# Mutating a nanobody against a Propionibacterium TIGR03085 family protein

The target is a TIGR03085 family protein from Propionibacterium, or one domain of it: MTTLARAYRDSLAAILEHSRPEAPTLCEGWNCADLAEHLYVRENDPLAAPGLLIPALAGLTQDRMSRAMDSLGYLGLVDAFSHGPKPWSPMRIPAVDRLANGVEYFVHHEDVRRAQPGWSPDVLPGEELSNELWQQLAIVAKRLSRACPSGLRLERSDVASARPIVVKPGDVIVTARGHAAELTLWVYGRAARVEFIGDPPAVEAVEKMSRAL

The starting nanobody, numbered sequentially along its chain: QVQLVESGGGLVQAGGSLRLSCAASRRLLSFKHMAWFRQAPGKEREFVAKIHTRYGTTTYGDSVKGRFTISRDKGKNTVYLQMDSLKPEDTAVYYCAAIVRAGLGANPIEAVYWGQGTQVTVSS

All structures and effects on binding here are computed predictions, not measurements.

## H52S and G103D

H52S with G103D: good idea or bad idea? Bad idea; predicted binding drops sharply against the template, meaning the best design so far.

In the template, CDR2's His52 hydrogen-bonds to target Asp34, and CDR3's Gly103 pairs its backbone with target Leu52. The variant cannot be placed reliably, and either mutation could be responsible.

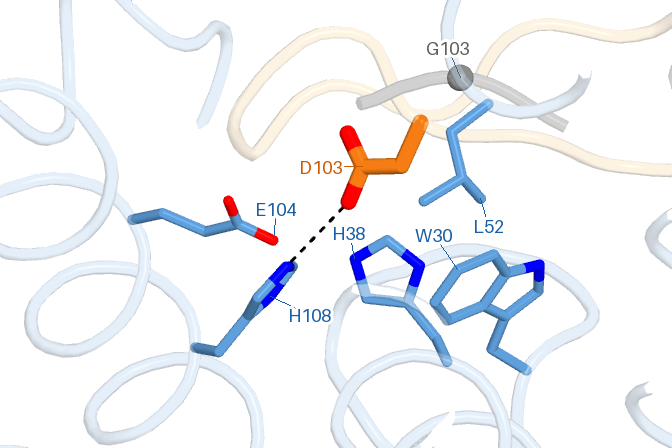
G103D, old residue gray and new side chain orange, with target Trp30, His38 and Leu52 in blue. These views use one predicted model apiece and draw its polar contacts as dashes; a bond that most other predictions lack is treated as absent in the text.

## A106R and Y113F

Do A106R and Y113F weaken the interaction? Yes, the modelled interaction weakens.

CDR3's Ala106 rests against target Val107 and Tyr188. Arginine instead reaches target Arg190 and Leu213, perhaps too long for the original niche, and binder Gly105 loses its bond to target Glu104. Binder position 113 gives up only a glancing contact, though its share is unknown.

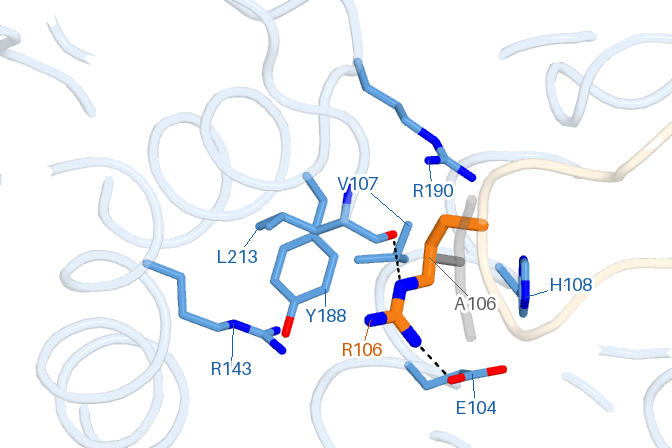
A106R with target Val107, Tyr188, Arg190 and Leu213.

## R54Q and N107D

Does the R54Q, N107D variant bind less well than the template? Yes, it is predicted to bind far less well.

Glutamine cannot keep the salt bridge from CDR2's Arg54 to target Asp70, and aspartate may forfeit the hydrogen bond from CDR3's Asn107 to the target's Tyr188 backbone. Without a dependable complex, the cause stays uncertain.

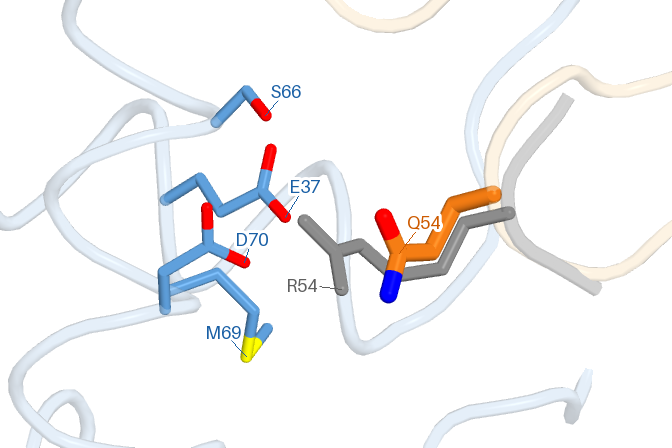
R54Q with target Ser66, Met69 and Asp70.

## L29S and A102F

True or false: L29S with A102F makes a weaker binder. False; computed binding barely shifts, and the template stays.

CDR3's Phe102 extends alanine's contact with target Leu52 to Leu53, Pro55 and Ala58. However, CDR1's position 29 loses its backbone bond to target Ser66, and CDR3's backbone bonds rearrange, so gains and losses may cancel.

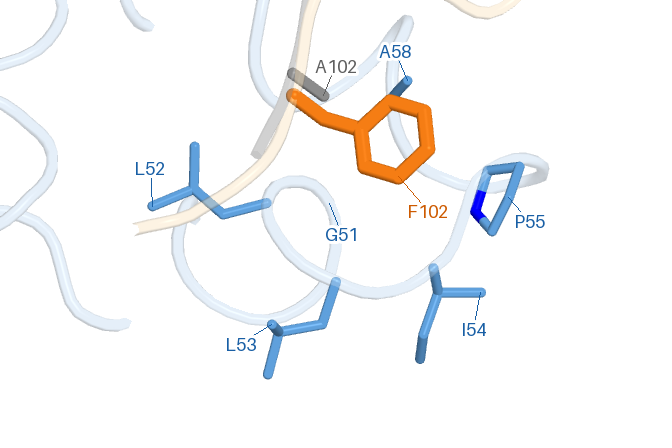
A102F with target Leu52, Leu53, Pro55 and Ala58.

## Y55L and G103E

Can I order Y55L with G103E without worrying about losing binding? No, binding is expected to fall steeply.

CDR2 loses the Tyr55 ring that lies against target Pro21, Glu22 and Ala33, while CDR3 gains a charge beside hydrophobic target Leu52. Either could explain why no convincing complex emerges.

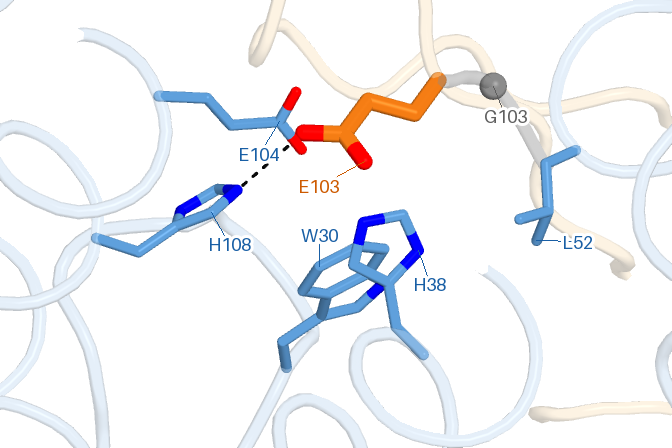
G103E with target Trp30, His38 and Leu52.

## R54I and L104W

Is the R54I, L104W variant worth synthesizing for tighter binding? No, it is predicted to bind much worse.

Isoleucine cannot reproduce binder Arg54's polar bonds, and tryptophan may fit poorly where CDR3's Leu104 meets target Arg42, Leu52 and Leu53. The variant's placement is too uncertain to check either idea.

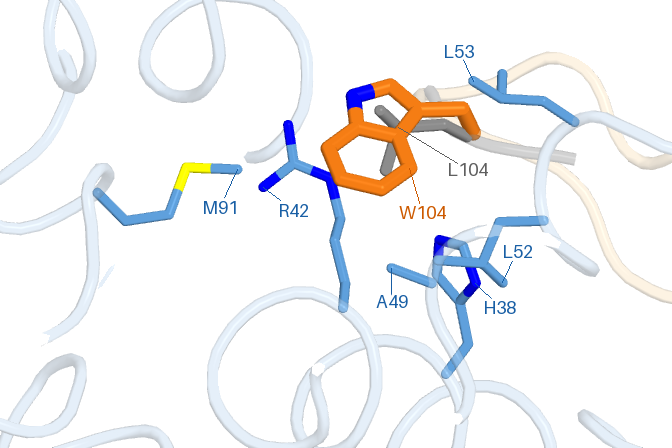
L104W with target Arg42, Leu52 and Leu53.

## L29D and K32L

L29D with K32L: good idea or bad idea? Good idea; predicted affinity rises, and this becomes the template.

In CDR1, Lys32 forms salt bridges with target Asp34 and Glu37, whereas Leu32 lies against target Trp30 and Asp34. Hydrophobic contact may outweigh the lost charge pairs. Binder Asp29 loses the backbone bond to target Ser66 and sits near like-charged Asp70, which explains no gain. Neither mutation is tested alone.

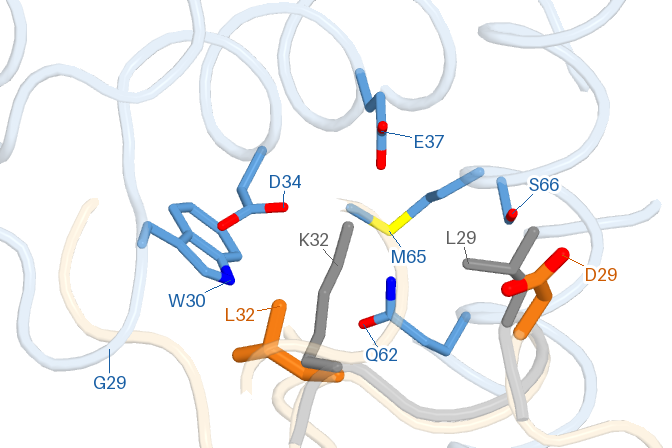
K32L and L29D with target Trp30, Asp34, Glu37 and Ser66.

## H33V

Does H33V weaken the interaction? Yes, the computed interaction is weaker.

CDR1's His33 leans on target Gly29, while valine finds no lasting contact. The shorter side chain probably cannot span the gap.

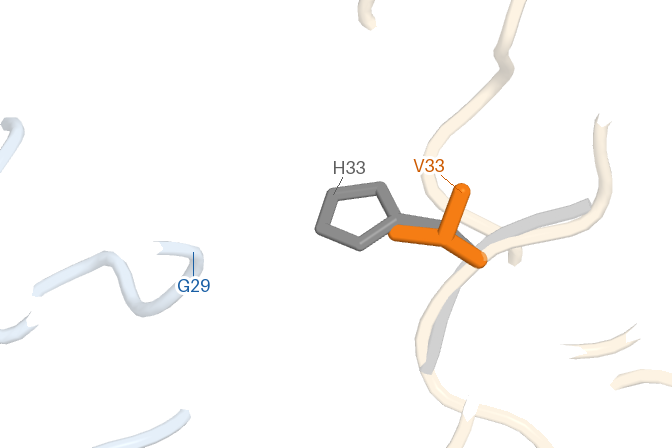
H33V with target Gly29.

## G103F

Does the G103F variant bind less well than the template? Yes, less well, according to the prediction.

The ring reaches target Cys27, Trp30, His38 and His108, but glycine's backbone bond to target Leu52 disappears, along with hydrogen bonds from binder Leu104, Ala106 and Asn107. The added bulk seems to displace CDR3.

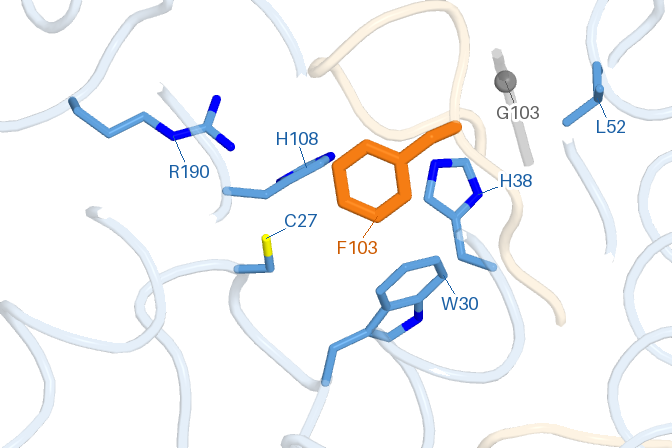
G103F with target Cys27, Trp30, His38 and His108.

## Y55F and V100D

True or false: Y55F with V100D makes a weaker binder. True; it is predicted to be far weaker.

Binder position 55 loses its hydroxyl, and CDR3's Val100, which nestles against target Ala58 and Gln62, becomes a charge that may be costly to bury. No trustworthy complex is available to separate the effects.

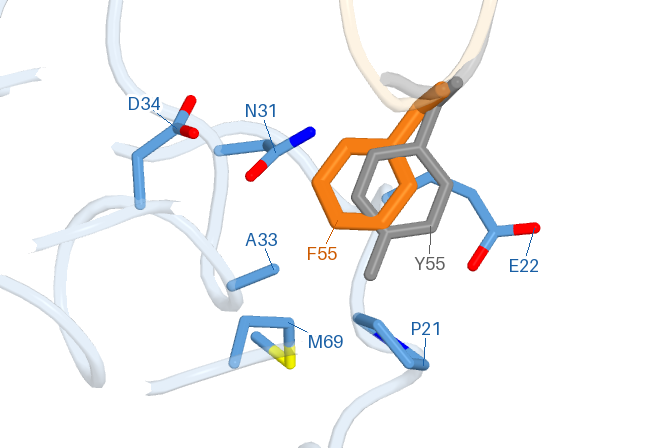
Y55F, overlaid on the template's pose, with target Pro21, Glu22 and Ala33.

## R27I and A106F

Can I order R27I with A106F without risking binding? No, binding is expected to drop.

CDR1's Ile27 removes a like charge near target Arg67 but makes no stable contact. Binder Phe106 still touches target Tyr188 but loses Val107 and the backbone bonds to Glu104 and Arg190. This again suggests limited room at 106, although R27I may contribute.

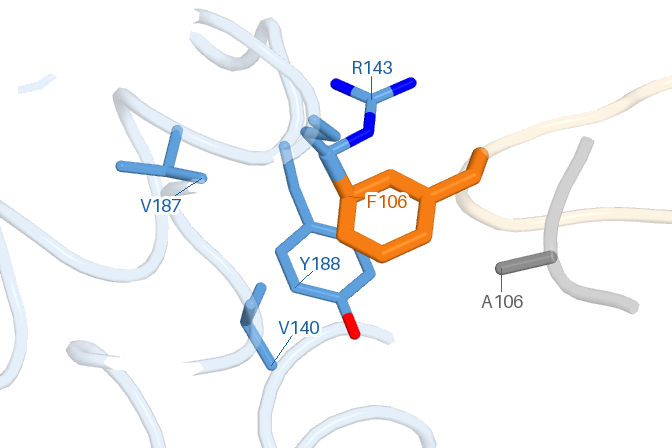
A106F, with the template overlaid on the variant's pose, beside target Arg143 and Tyr188.

## Y55D

Is Y55D worth synthesizing for tighter binding? No, modelled binding is far worse.

Aspartate gains a hydrogen bond to target Asn31 but abandons tyrosine's contacts with Pro21, Glu22 and Ala33. A short acid apparently cannot replace a broad ring on this already acidic surface.

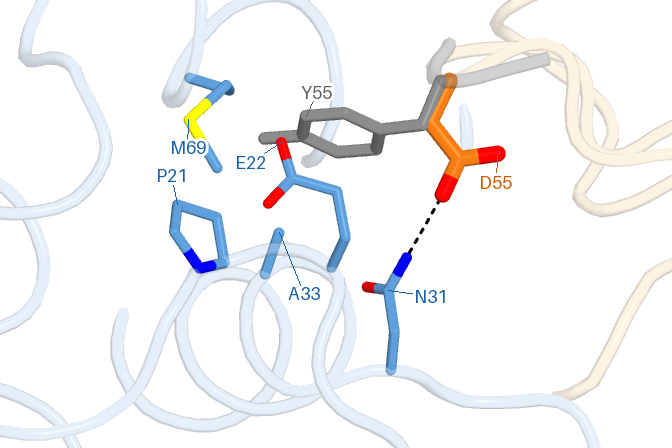
Y55D with target Pro21, Glu22, Asn31 and Ala33.

## L104Y

L104Y: good idea or bad idea? Good idea; predicted affinity improves, and Tyr104 joins the template.

Binder Leu104 contacts target Arg42 and Leu52, yet tyrosine has no consistent partner here, so its own contacts do not explain the gain. The benefit may be indirect: binder Ile109 now meets target Pro55, and binder Arg27 hydrogen-bonds to target Ser66.

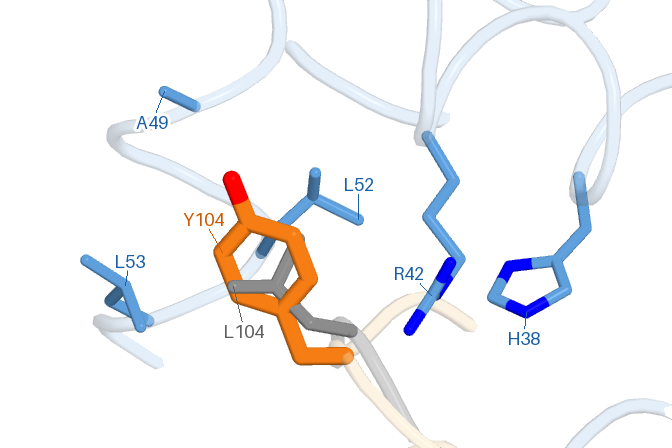
L104Y with target Arg42, Leu52 and Leu53.

## R54K and Y55F

Do R54K and Y55F weaken the interaction? Yes, the predicted interaction weakens greatly.

Binder Lys54 keeps arginine's contacts with target Ser66, Met69 and Asp70, except the bond to Ser66's backbone. Binder Phe55 retains tyrosine's partners and adds target Asn31. Such small differences do not explain so large a loss.

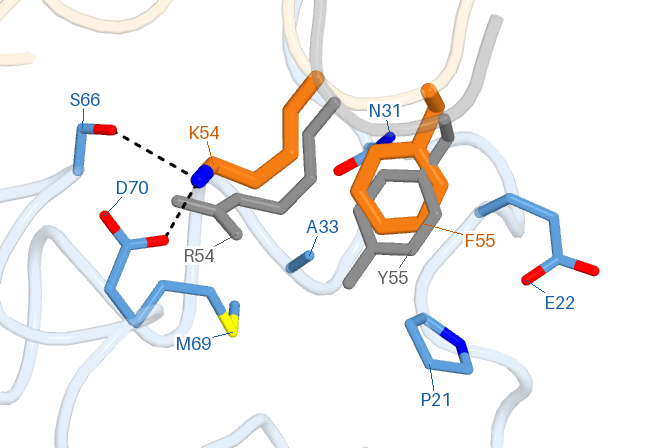
Y55F and R54K with target Pro21, Ala33, Ser66 and Asp70.

## L32K and Y55W

Does the L32K, Y55W variant bind less well than the template? Yes, its computed binding is poorer.

Binder Lys32 regains its salt bridges to target Asp34 and Glu37, Trp55 covers the same residues as tyrosine, and binder Arg101 loses a backbone bond to target Gln62. Burying lysine's charge or fitting the larger ring could be the cost.

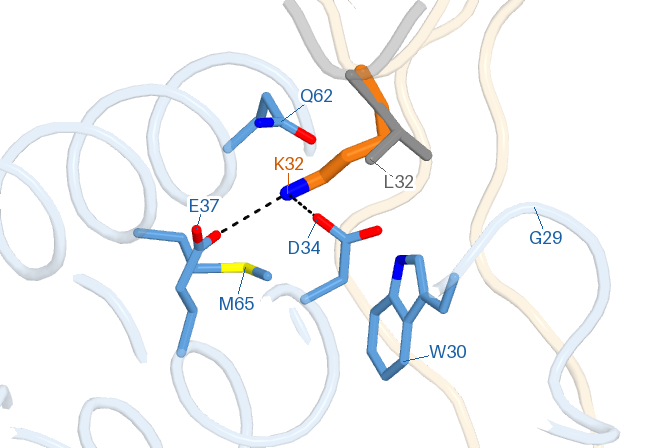
L32K with target Trp30, Asp34, Glu37 and Gln62.

## G103S and G105S

True or false: G103S with G105S makes a weaker binder. False; it is predicted to bind more strongly and becomes the template.

Both CDR3 glycines only graze the target. Ser103 now rests on target Leu52, while Ser105 hydrogen-bonds to target Glu104 and, through its backbone, Arg190. Together, the serines may add contacts and steady the loop without crowding it.

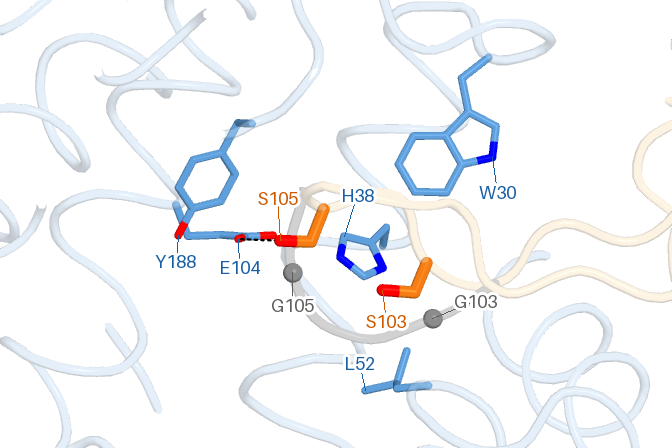
G105S and G103S with target Leu52, Glu104 and Tyr188.

## Y55M

Can I order Y55M without worrying about losing binding? No, a large drop is predicted.

Methionine keeps target Glu22 but loses Pro21 and Ala33. Neighboring binder Arg54 also leaves target Met69 and Asp70 for Asp34 and Glu37, suggesting that tyrosine helps position it.

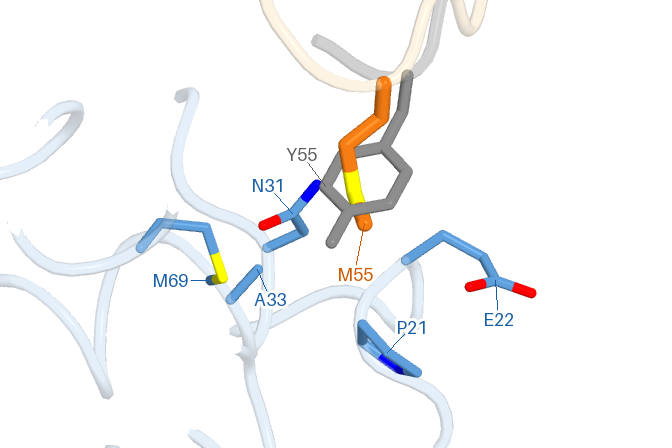
Y55M with target Pro21, Glu22, Ala33 and Met69.

## What this target wants

The best design carries L29D, K32L, G103S, L104Y and G105S, and is predicted to bind far better than the start, with a confidently modelled interface.

Its sequence: QVQLVESGGGLVQAGGSLRLSCAASRRLDSFLHMAWFRQAPGKEREFVAKIHTRYGTTTYGDSVKGRFTISRDKGKNTVYLQMDSLKPEDTAVYYCAAIVRASYSANPIEAVYWGQGTQVTVSS

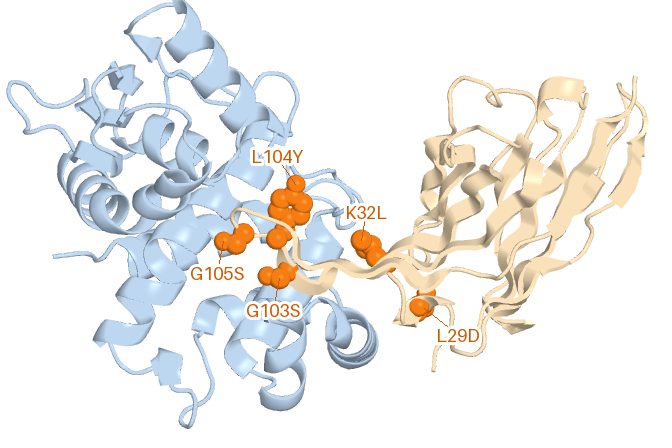
The final complex, target pale blue and binder pale orange, with the mutated side chains as orange spheres.

In CDR2, the predictions favor tyrosine at 55, against target Pro21, Glu22 and Ala33. Aspartate or methionine alone is very costly, and variants with other rings also lose, though each carries a second mutation. They also favor keeping His52 by target Asp34 and Arg54 by target Ser66 and Asp70, on evidence from paired mutations only.

In CDR1, they favor His33 against target Gly29, and Leu32, introduced with Asp29, against target Trp30.

In CDR3, they favor small residues at 103, 105 and 106 (serine, serine and alanine), with hydrophobic Val100 and Ile109 against target Ala58 and Pro55, respectively. Tyrosine suits position 104, and in the final complex it lies against target Cys27, Glu28, Trp30 and Arg190.

The predictions disfavor phenylalanine at binder position 103 and, less certainly, bulk at 106 or acids at 100, 103 and 107. Added contacts or salt bridges do not by themselves ensure better predicted binding.